User: The target is the plasmid maintenance system killer protein from Bradyrhizobium: MNTFADERTEDVFHGRHRTDVPESVARRAARQIDILLAAARLEDCRIAGRGRIAKRRNTAPPTFCCNTEGQWWITFQWQLEKAVNIALEDTG
The starting antibody Fv is: VH: EVQLVESGGGLVQPGGSLRLSCAASEFTFSSYAMSWVRQAPGKGLEWVSVIFENGDTAYADSVKGRFTISRDNSKNTLYLQMNSLRAEDTGVYYCARESFGPFNYWGQGTLVTVSS VL: DIQMTQSPSSLSASVGDRVTITCQASQDIGYILNWYQQKPGKAPKLLIFDADLLQTGVPSRFSASGSGTDFTFTISSLQPEDIATYYCHQAYEDPVTFGQGTRLEIK

This is the structural model for those sequences.
């Protein structure tokens, strides 16, 4: 199981600069990922979304999302009591 | 900028068939769920069908068994095959891209008229 | 299926007025509720998603609130270009459904 779905998301979490991610988005996403990785239960992930974690409709395996800023979202799956396949997505 | 362009609408008699297309550009088509939403003249919006990234589909009860949604990711195109058309299927058909719930991009629609 | 009921079905207001539209879901949908604007002859445009988050490029005079079953959409100071029909939309479960729409006119 991979913690991050892609290198962009991993770079953002580690504070590495990305020209394809606005700086405010990167900082907010890094904080949200930090919360997701620290969560002991799926319910605790709601803190990353400010109480708003939504199960994405018709996903297998079940995929959850929360808004980062504007068109930017974080998605993840919950497996073996931890967040996995975390992705920062640009939906614009 | 994201663009969605519908085509294939027209006038058809009850019981007839039409195939709608939606050409997508300026985004990774295969990564998004895509829906058809219709609007009868002077009426509100009605969701018709969705096809997800993995190919799973869902339909409104009013069109189940008559309409088939499909996608061709190599051509960045969404389709709606409409069979056994009825007068109540008349309306503008919009192609819409879903971004984790909301439909954040829409085409301009294509008109389907089912009339004797 | 989840039914969405908008109120009012239509209204007239003057430029500068505060306009409020409500949407009620037939069951608890959390915050998974979106608002669209549709001008005559045009496709709908997303204004607000997830109950109260403003879509990029949407003017700040638009806002919304609510959770559960009761949702409110507000234009703080009506402008002439806001003549449109407004729809709420639940994306909580299939079939996703829209409210019947609220037609807004300037008077």
């Amino acid at each position: 199981m991979n913690t991050f779905a892609d290198e962009r998301t991993e770079d953002v979490f580690h504070g590495r600069h990305r020209t394809d991610v606005p700086e405010s988005v990167a900082r907010r996403a890094a904080r949200q990922i930090d919360i997701l990785l620290a969560a002991a239960r799926l319910e605790d992930c709601r803190i990353a979304g400010r109480g708003r974690i939504a199960k994405r409709r018709n996903t297998a395996p079940p995929t959850f999302c929360c808004n980062t800023e504007g068109q930017w979202w974080i998605t993840f799956q919950w497996q073996l009591e931890k967040a996995v396949n975390i992705a920062l997505e640009d939906t614009g | 900028e994201v663009q969605l362009v519908e085509s294939g609408g027209g006038l058809v008699q009850p019981g007839g068939s039409l195939r709608l297309s939606c050409a997508a550009s300026e985004f990774t088509f295969s990564s998004y769920a895509m829906s058809w939403v219709r609007q009868a003249p002077g009426k509100g919006l009605e969701w018709v069908s969705v096809i997800f990234e993995n190919g799973d589909t869902a339909y409104a009860d009013s069109v189940k068994g008559r309409f088939t949604i499909s996608r061709d990711n190599s051509k960045n195109t969404l389709y709606l095959q409409m069979n056994s058309l009825r007068a109540e299927d008349t309306g503008v058909y919009y192609c819409a891209r879903e971004s984790f719930g909301p439909f954040n991009y829409w085409g301009q629609g294509t008109l389907v008229t089912v009339s004797s | 299926d989840i039914q969405m009921t908008q109120s009012p079905s239509s209204l007239s207001a003057s430029v500068g007025d505060r306009v409020t539209i409500t949407c009620q879901a037939s069951q608890d949908i959390g915050y998974i509720l979106n608002w669209y604007q549709q001008k005559p002859g045009k496709a709908p445009k997303l204004l607000i998603f997830d109950a109260d988050l403003l879509q990029t490029g949407v003017p700040s005079r638009f806002s919304a609130s609510g959770s559960g079953t009761d949702f409110t959409f507000t234009i703080s100071s009506l402008q002439p270009e806001d003549i449109a029909t407004y729809y709420c939309h639940q994306a909580y479960e299939d079939p996703v459904t829209f409210g019947q729409g609220t037609r807004l006119e300037i008077k």
How does it sit?

Reply: Numbering runs sequentially along each chain, and residues without VH or VL are the target's. VH Phe100 lies against the strand residues Cys65, Trp73 and Thr75, while neighbouring side chains hydrogen-bond to the backbone of Thr91. Binder carboxylates pair with the loop residues Arg52, Arg56 and Arg57. All structures and effects here come from computer prediction, with nothing measured in a lab.

User: Following VL V96S, how does the binder compare with the running best?

Reply: It is predicted to bind comparably, so the starting design stays. VL Val96 only grazes Arg57, and serine makes no steady contact, so little seems to be at stake.

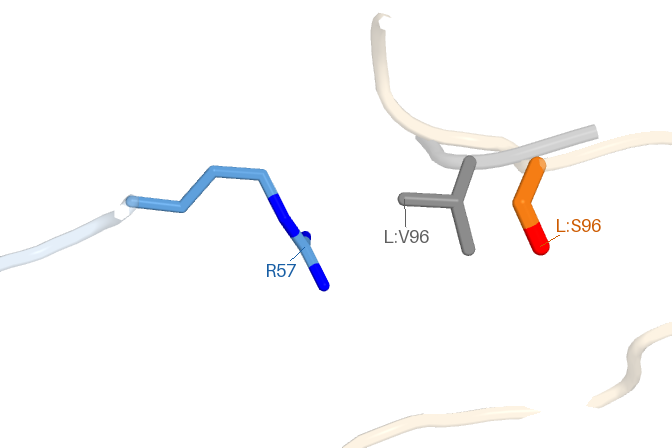
VL V96S beside Arg57, with the old side chain gray, the new one orange and target residues blue. Each close-up shows one of several predicted models, with close polar atoms joined by dashes; only those that persist from model to model count as bonds in the text.

User: Should VH F52S + VL D52Y go into affinity maturation?

Reply: No; predicted binding falls. VH Ser52 keeps the phenylalanine's contact with Asn58 but loses Arg57. VL Tyr52 replaces a salt bridge to Arg52 with a hydrogen bond and packing, and two nearby backbone hydrogen bonds disappear. Losing the charge pair may matter, but neither substitution is isolated.

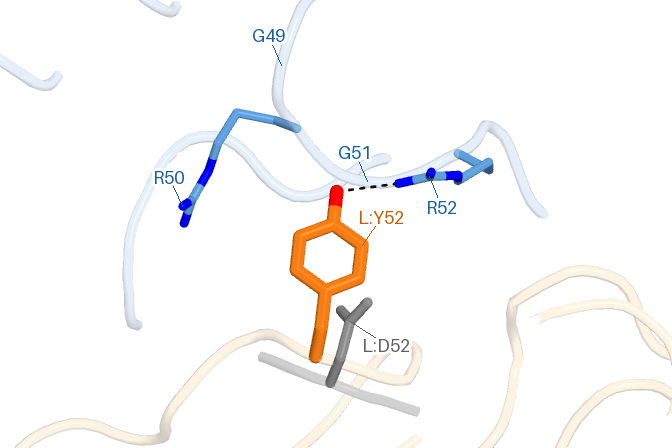
VL D52Y with Arg50 and Arg52.

User: Is VH E98S likely to strengthen binding?

Reply: No, it is predicted to weaken it. VH Glu98 forms a salt bridge with Arg57, which a short, neutral serine cannot reproduce. The design has no reliable pose, but this lone substitution suggests the charge pair matters.

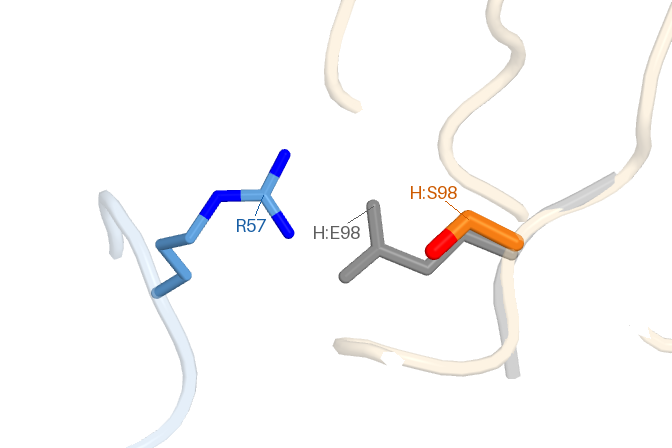
VH E98S near Arg57, laid onto the earlier design's pose.

User: Predict the outcome of VL Y31D + D50W + L53D on complex formation.

Reply: It is predicted to be strongly disfavoured. The original residues hydrogen-bond to the backbone from Arg52 to Ala54 and rest against Asn67. Tryptophan might crowd this edge, but without a trustworthy pose the cause stays unclear.

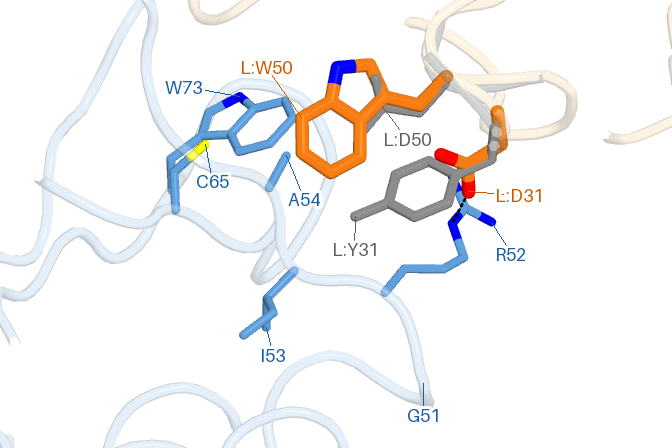
VL D50W and Y31D near Arg52, Ala54 and Trp73.

User: How does VH Y32V + VL F49A compare with the running best?

Reply: Predicted binding is worse. VH Tyr32 hydrogen-bonds to the Asp90 backbone and touches Thr91, while the framework's VL Phe49 covers Asn67 and Trp73. Neither smaller replacement keeps a steady contact, and new packing by neighbours apparently cannot compensate.

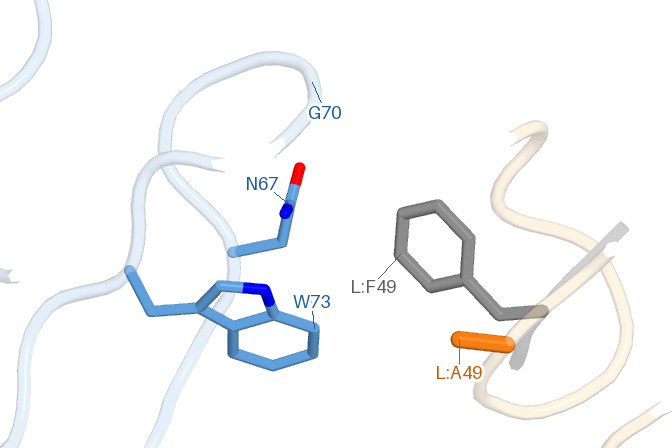
VL F49A with Asn67 and Trp73.

User: Should VH S31D + VL T56Y + VL D94Q go into maturation?

Reply: No; predicted binding drops sharply, with no dependable pose. VH Ser31 and VL Thr56 only skim the target, whereas VL Asp94 forms a salt bridge with Arg57. Removing that charge is a plausible cause, though the other substitutions could contribute.

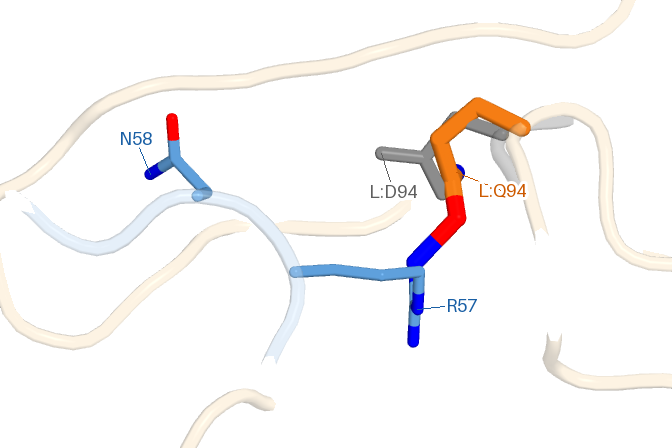
VL D94Q near Arg57 and Asn58.

User: Is VH S99A + VL Y31N likely to strengthen binding?

Reply: No, the prediction is neutral, and the starting design remains the running best. VH Ala99 sits against Thr91 as serine does. VL Asn31 gives up the tyrosine's backbone hydrogen bonds and merely brushes Arg52, suggesting those bonds are dispensable.

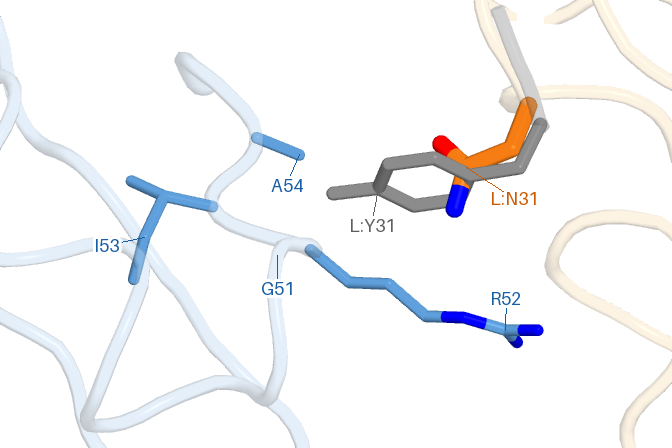
VL Y31N beside Arg52, Ile53 and Ala54.

User: What does VL Y31S + Y92T + E93D do to complex formation?

Reply: It is predicted to favour it, giving a new running best. VL Ser31 drops the backbone bonds but still contacts Arg52, and VL Thr92 and Asp93 newly graze Arg57. VL Asp50 gains a salt bridge with Arg52 and packing on Trp73, while VH Ser99 hydrogen-bonds to Thr91. A smaller VL residue 31 may let its neighbours settle, but no substitution earns sole credit.

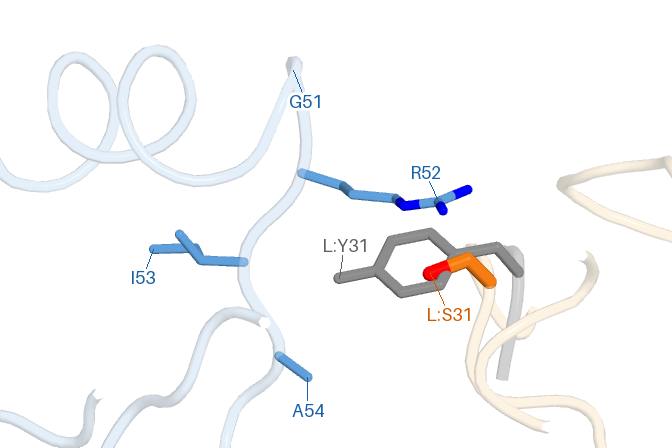
VL Y31S beside Arg52, Ile53 and Ala54.

User: Following VH G101N, how does the binder compare?

Reply: It is predicted to bind better, and the substitution is kept. Glycine makes no steady contact, whereas asparagine lightly touches Cys65 and the loop from Ala54 to Arg57. It may fill a gap, though such faint contacts explain the gain only partly.

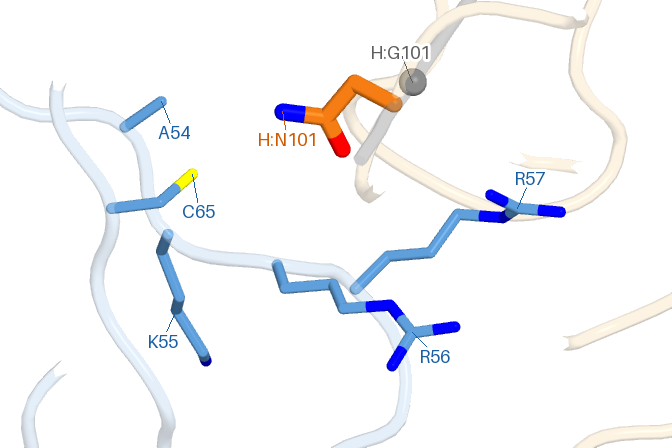
VH G101N with Ala54 to Arg57 and Cys65.

User: Should VH P102Y go into maturation?

Reply: Yes; predicted binding improves, so it joins the running best. Proline has no steady partner, but tyrosine lies against Trp73 and hydrogen-bonds to both it and Thr91. A ring with a polar tip seems to suit this spot, outweighing small contact losses nearby.

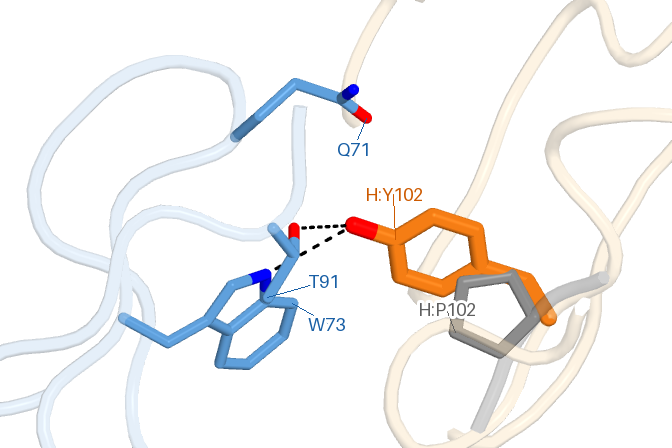
VH P102Y with Gln71, Trp73 and Thr91.

User: Is VH F100Y + VL A51R + VL D93N likely to strengthen binding?

Reply: No, it is predicted to weaken it greatly. VH Tyr100 keeps most of the phenylalanine's packing and hydrogen-bonds to Glu89, while VL Asn93 loses a faint contact with Arg57. VL Arg51 replaces a small alanine with positive charge close to Arg52. Repulsion is a likely contributor, though it is not isolated.

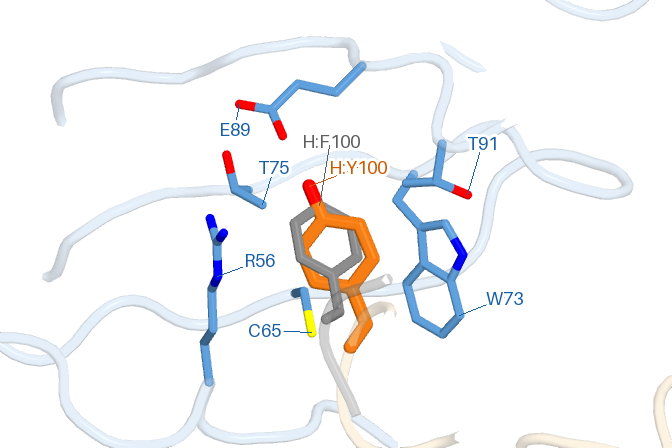
VH F100Y among Arg56, Cys65, Trp73, Thr75, Glu89 and Thr91.

User: Predict the outcome of VH F52M + F100I.

Reply: Complex formation is predicted to be favoured, and both substitutions carry forward. VH Met52 retains Asn58 but lets go of Arg57. VH Ile100 trades Thr75 and Glu89 for Cys65, keeping Trp73 and Thr91. VH Arg97, Ser99 and Asn101 gain hydrogen bonds, so a more compact hydrophobic residue may seat the loop better, although methionine could share the credit.

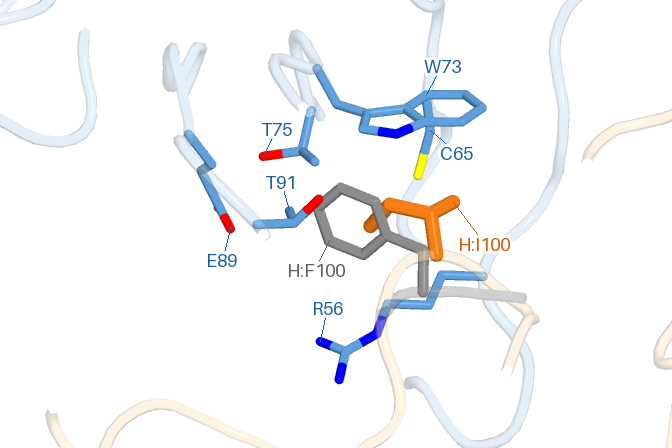
VH F100I among Cys65, Trp73, Thr75, Glu89 and Thr91.

User: How does VH F103P + VL F49I compare with the running best?

Reply: It is predicted to bind far worse. VH Pro103 loses a marginal contact with Arg57. VL Ile49 still meets Trp73, though VL Asp50 no longer does. These modest changes hardly explain the drop; proline may strain the loop, or either aromatic ring may provide support.

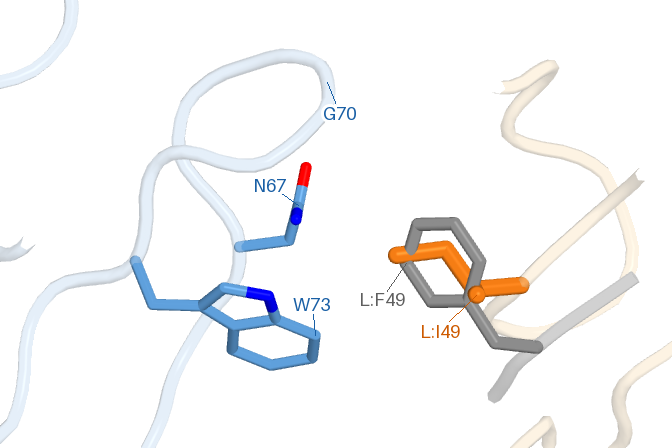
VL F49I with Asn67 and Trp73.

User: Should VL Q55S go into maturation?

Reply: It is optional; predicted binding is about the same, and the running best stays. VL Gln55 hydrogen-bonds to Gln71, which the shorter serine hardly reaches, so that bond seems to add little.

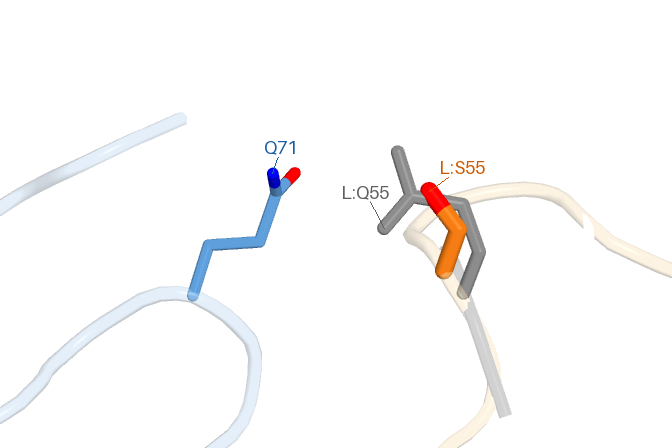
VL Q55S beside Gln71.

User: Is VL A91S likely to strengthen binding?

Reply: No, it is predicted to be neutral and is not kept. Serine turns alanine's glancing contact with Arg57 into a hydrogen bond, perhaps gaining little because that arginine already has acidic partners.

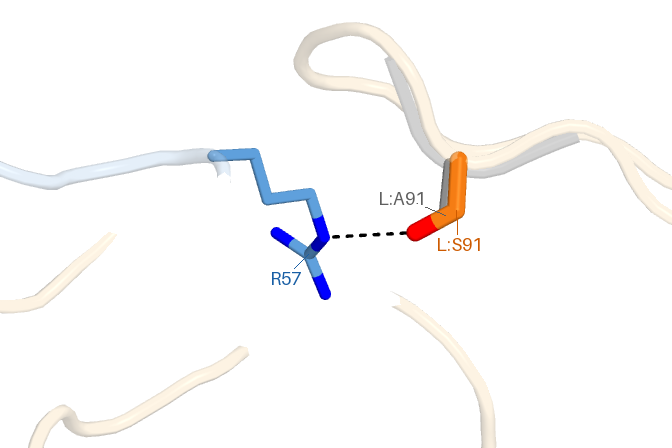
VL A91S beside Arg57.

User: Which design is best overall, and what does this target want?

Reply: The best combines VH F52M + F100I + G101N + P102Y with VL Y31S + Y92T + E93D. It has a confidently modelled interface and is predicted to bind far better than the start: VH: EVQLVESGGGLVQPGGSLRLSCAASEFTFSSYAMSWVRQAPGKGLEWVSVIMENGDTAYADSVKGRFTISRDNSKNTLYLQMNSLRAEDTGVYYCARESINYFNYWGQGTLVTVSS VL: DIQMTQSPSSLSASVGDRVTITCQASQDIGSILNWYQQKPGKAPKLLIFDADLLQTGVPSRFSASGSGTDFTFTISSLQPEDIATYYCHQATDDPVTFGQGTRLEIK

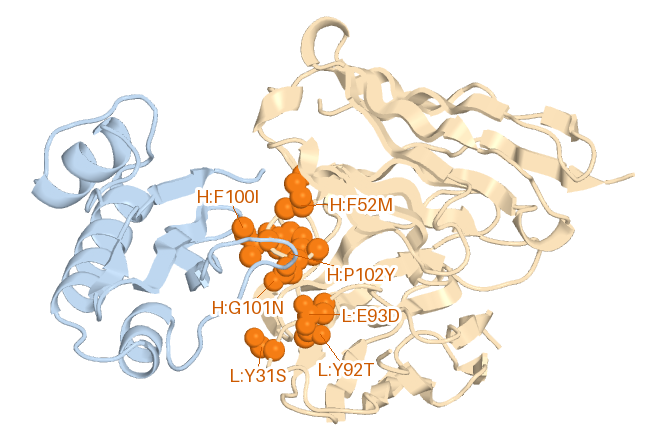
The final complex, with the target pale blue, the binder pale orange and changed side chains as orange spheres.

The predictions favour acids facing the target's arginines: VH Glu98 and VL Asp94 at Arg57, VH Glu53 at Arg56, and VL Asp50 and Asp52 at Arg52. VH Glu98 has the most direct support.

Around Trp73, they favour hydrophobic VH Ile100, aromatic VL Phe49 and the ring and hydroxyl of VH Tyr102. Polar VH Asn101 suits the neighbouring loop backbone, while VH Tyr32, Arg97 and Asn104 hydrogen-bond to the target's tail. VL positions 31, 55, 91 and 96 tolerate serine.

Avoid removing those acids. Designs that place positive charge beside Arg52, put proline at VH 103 or shrink VL Phe49 also fare worse in prediction, though each change appears only in combination.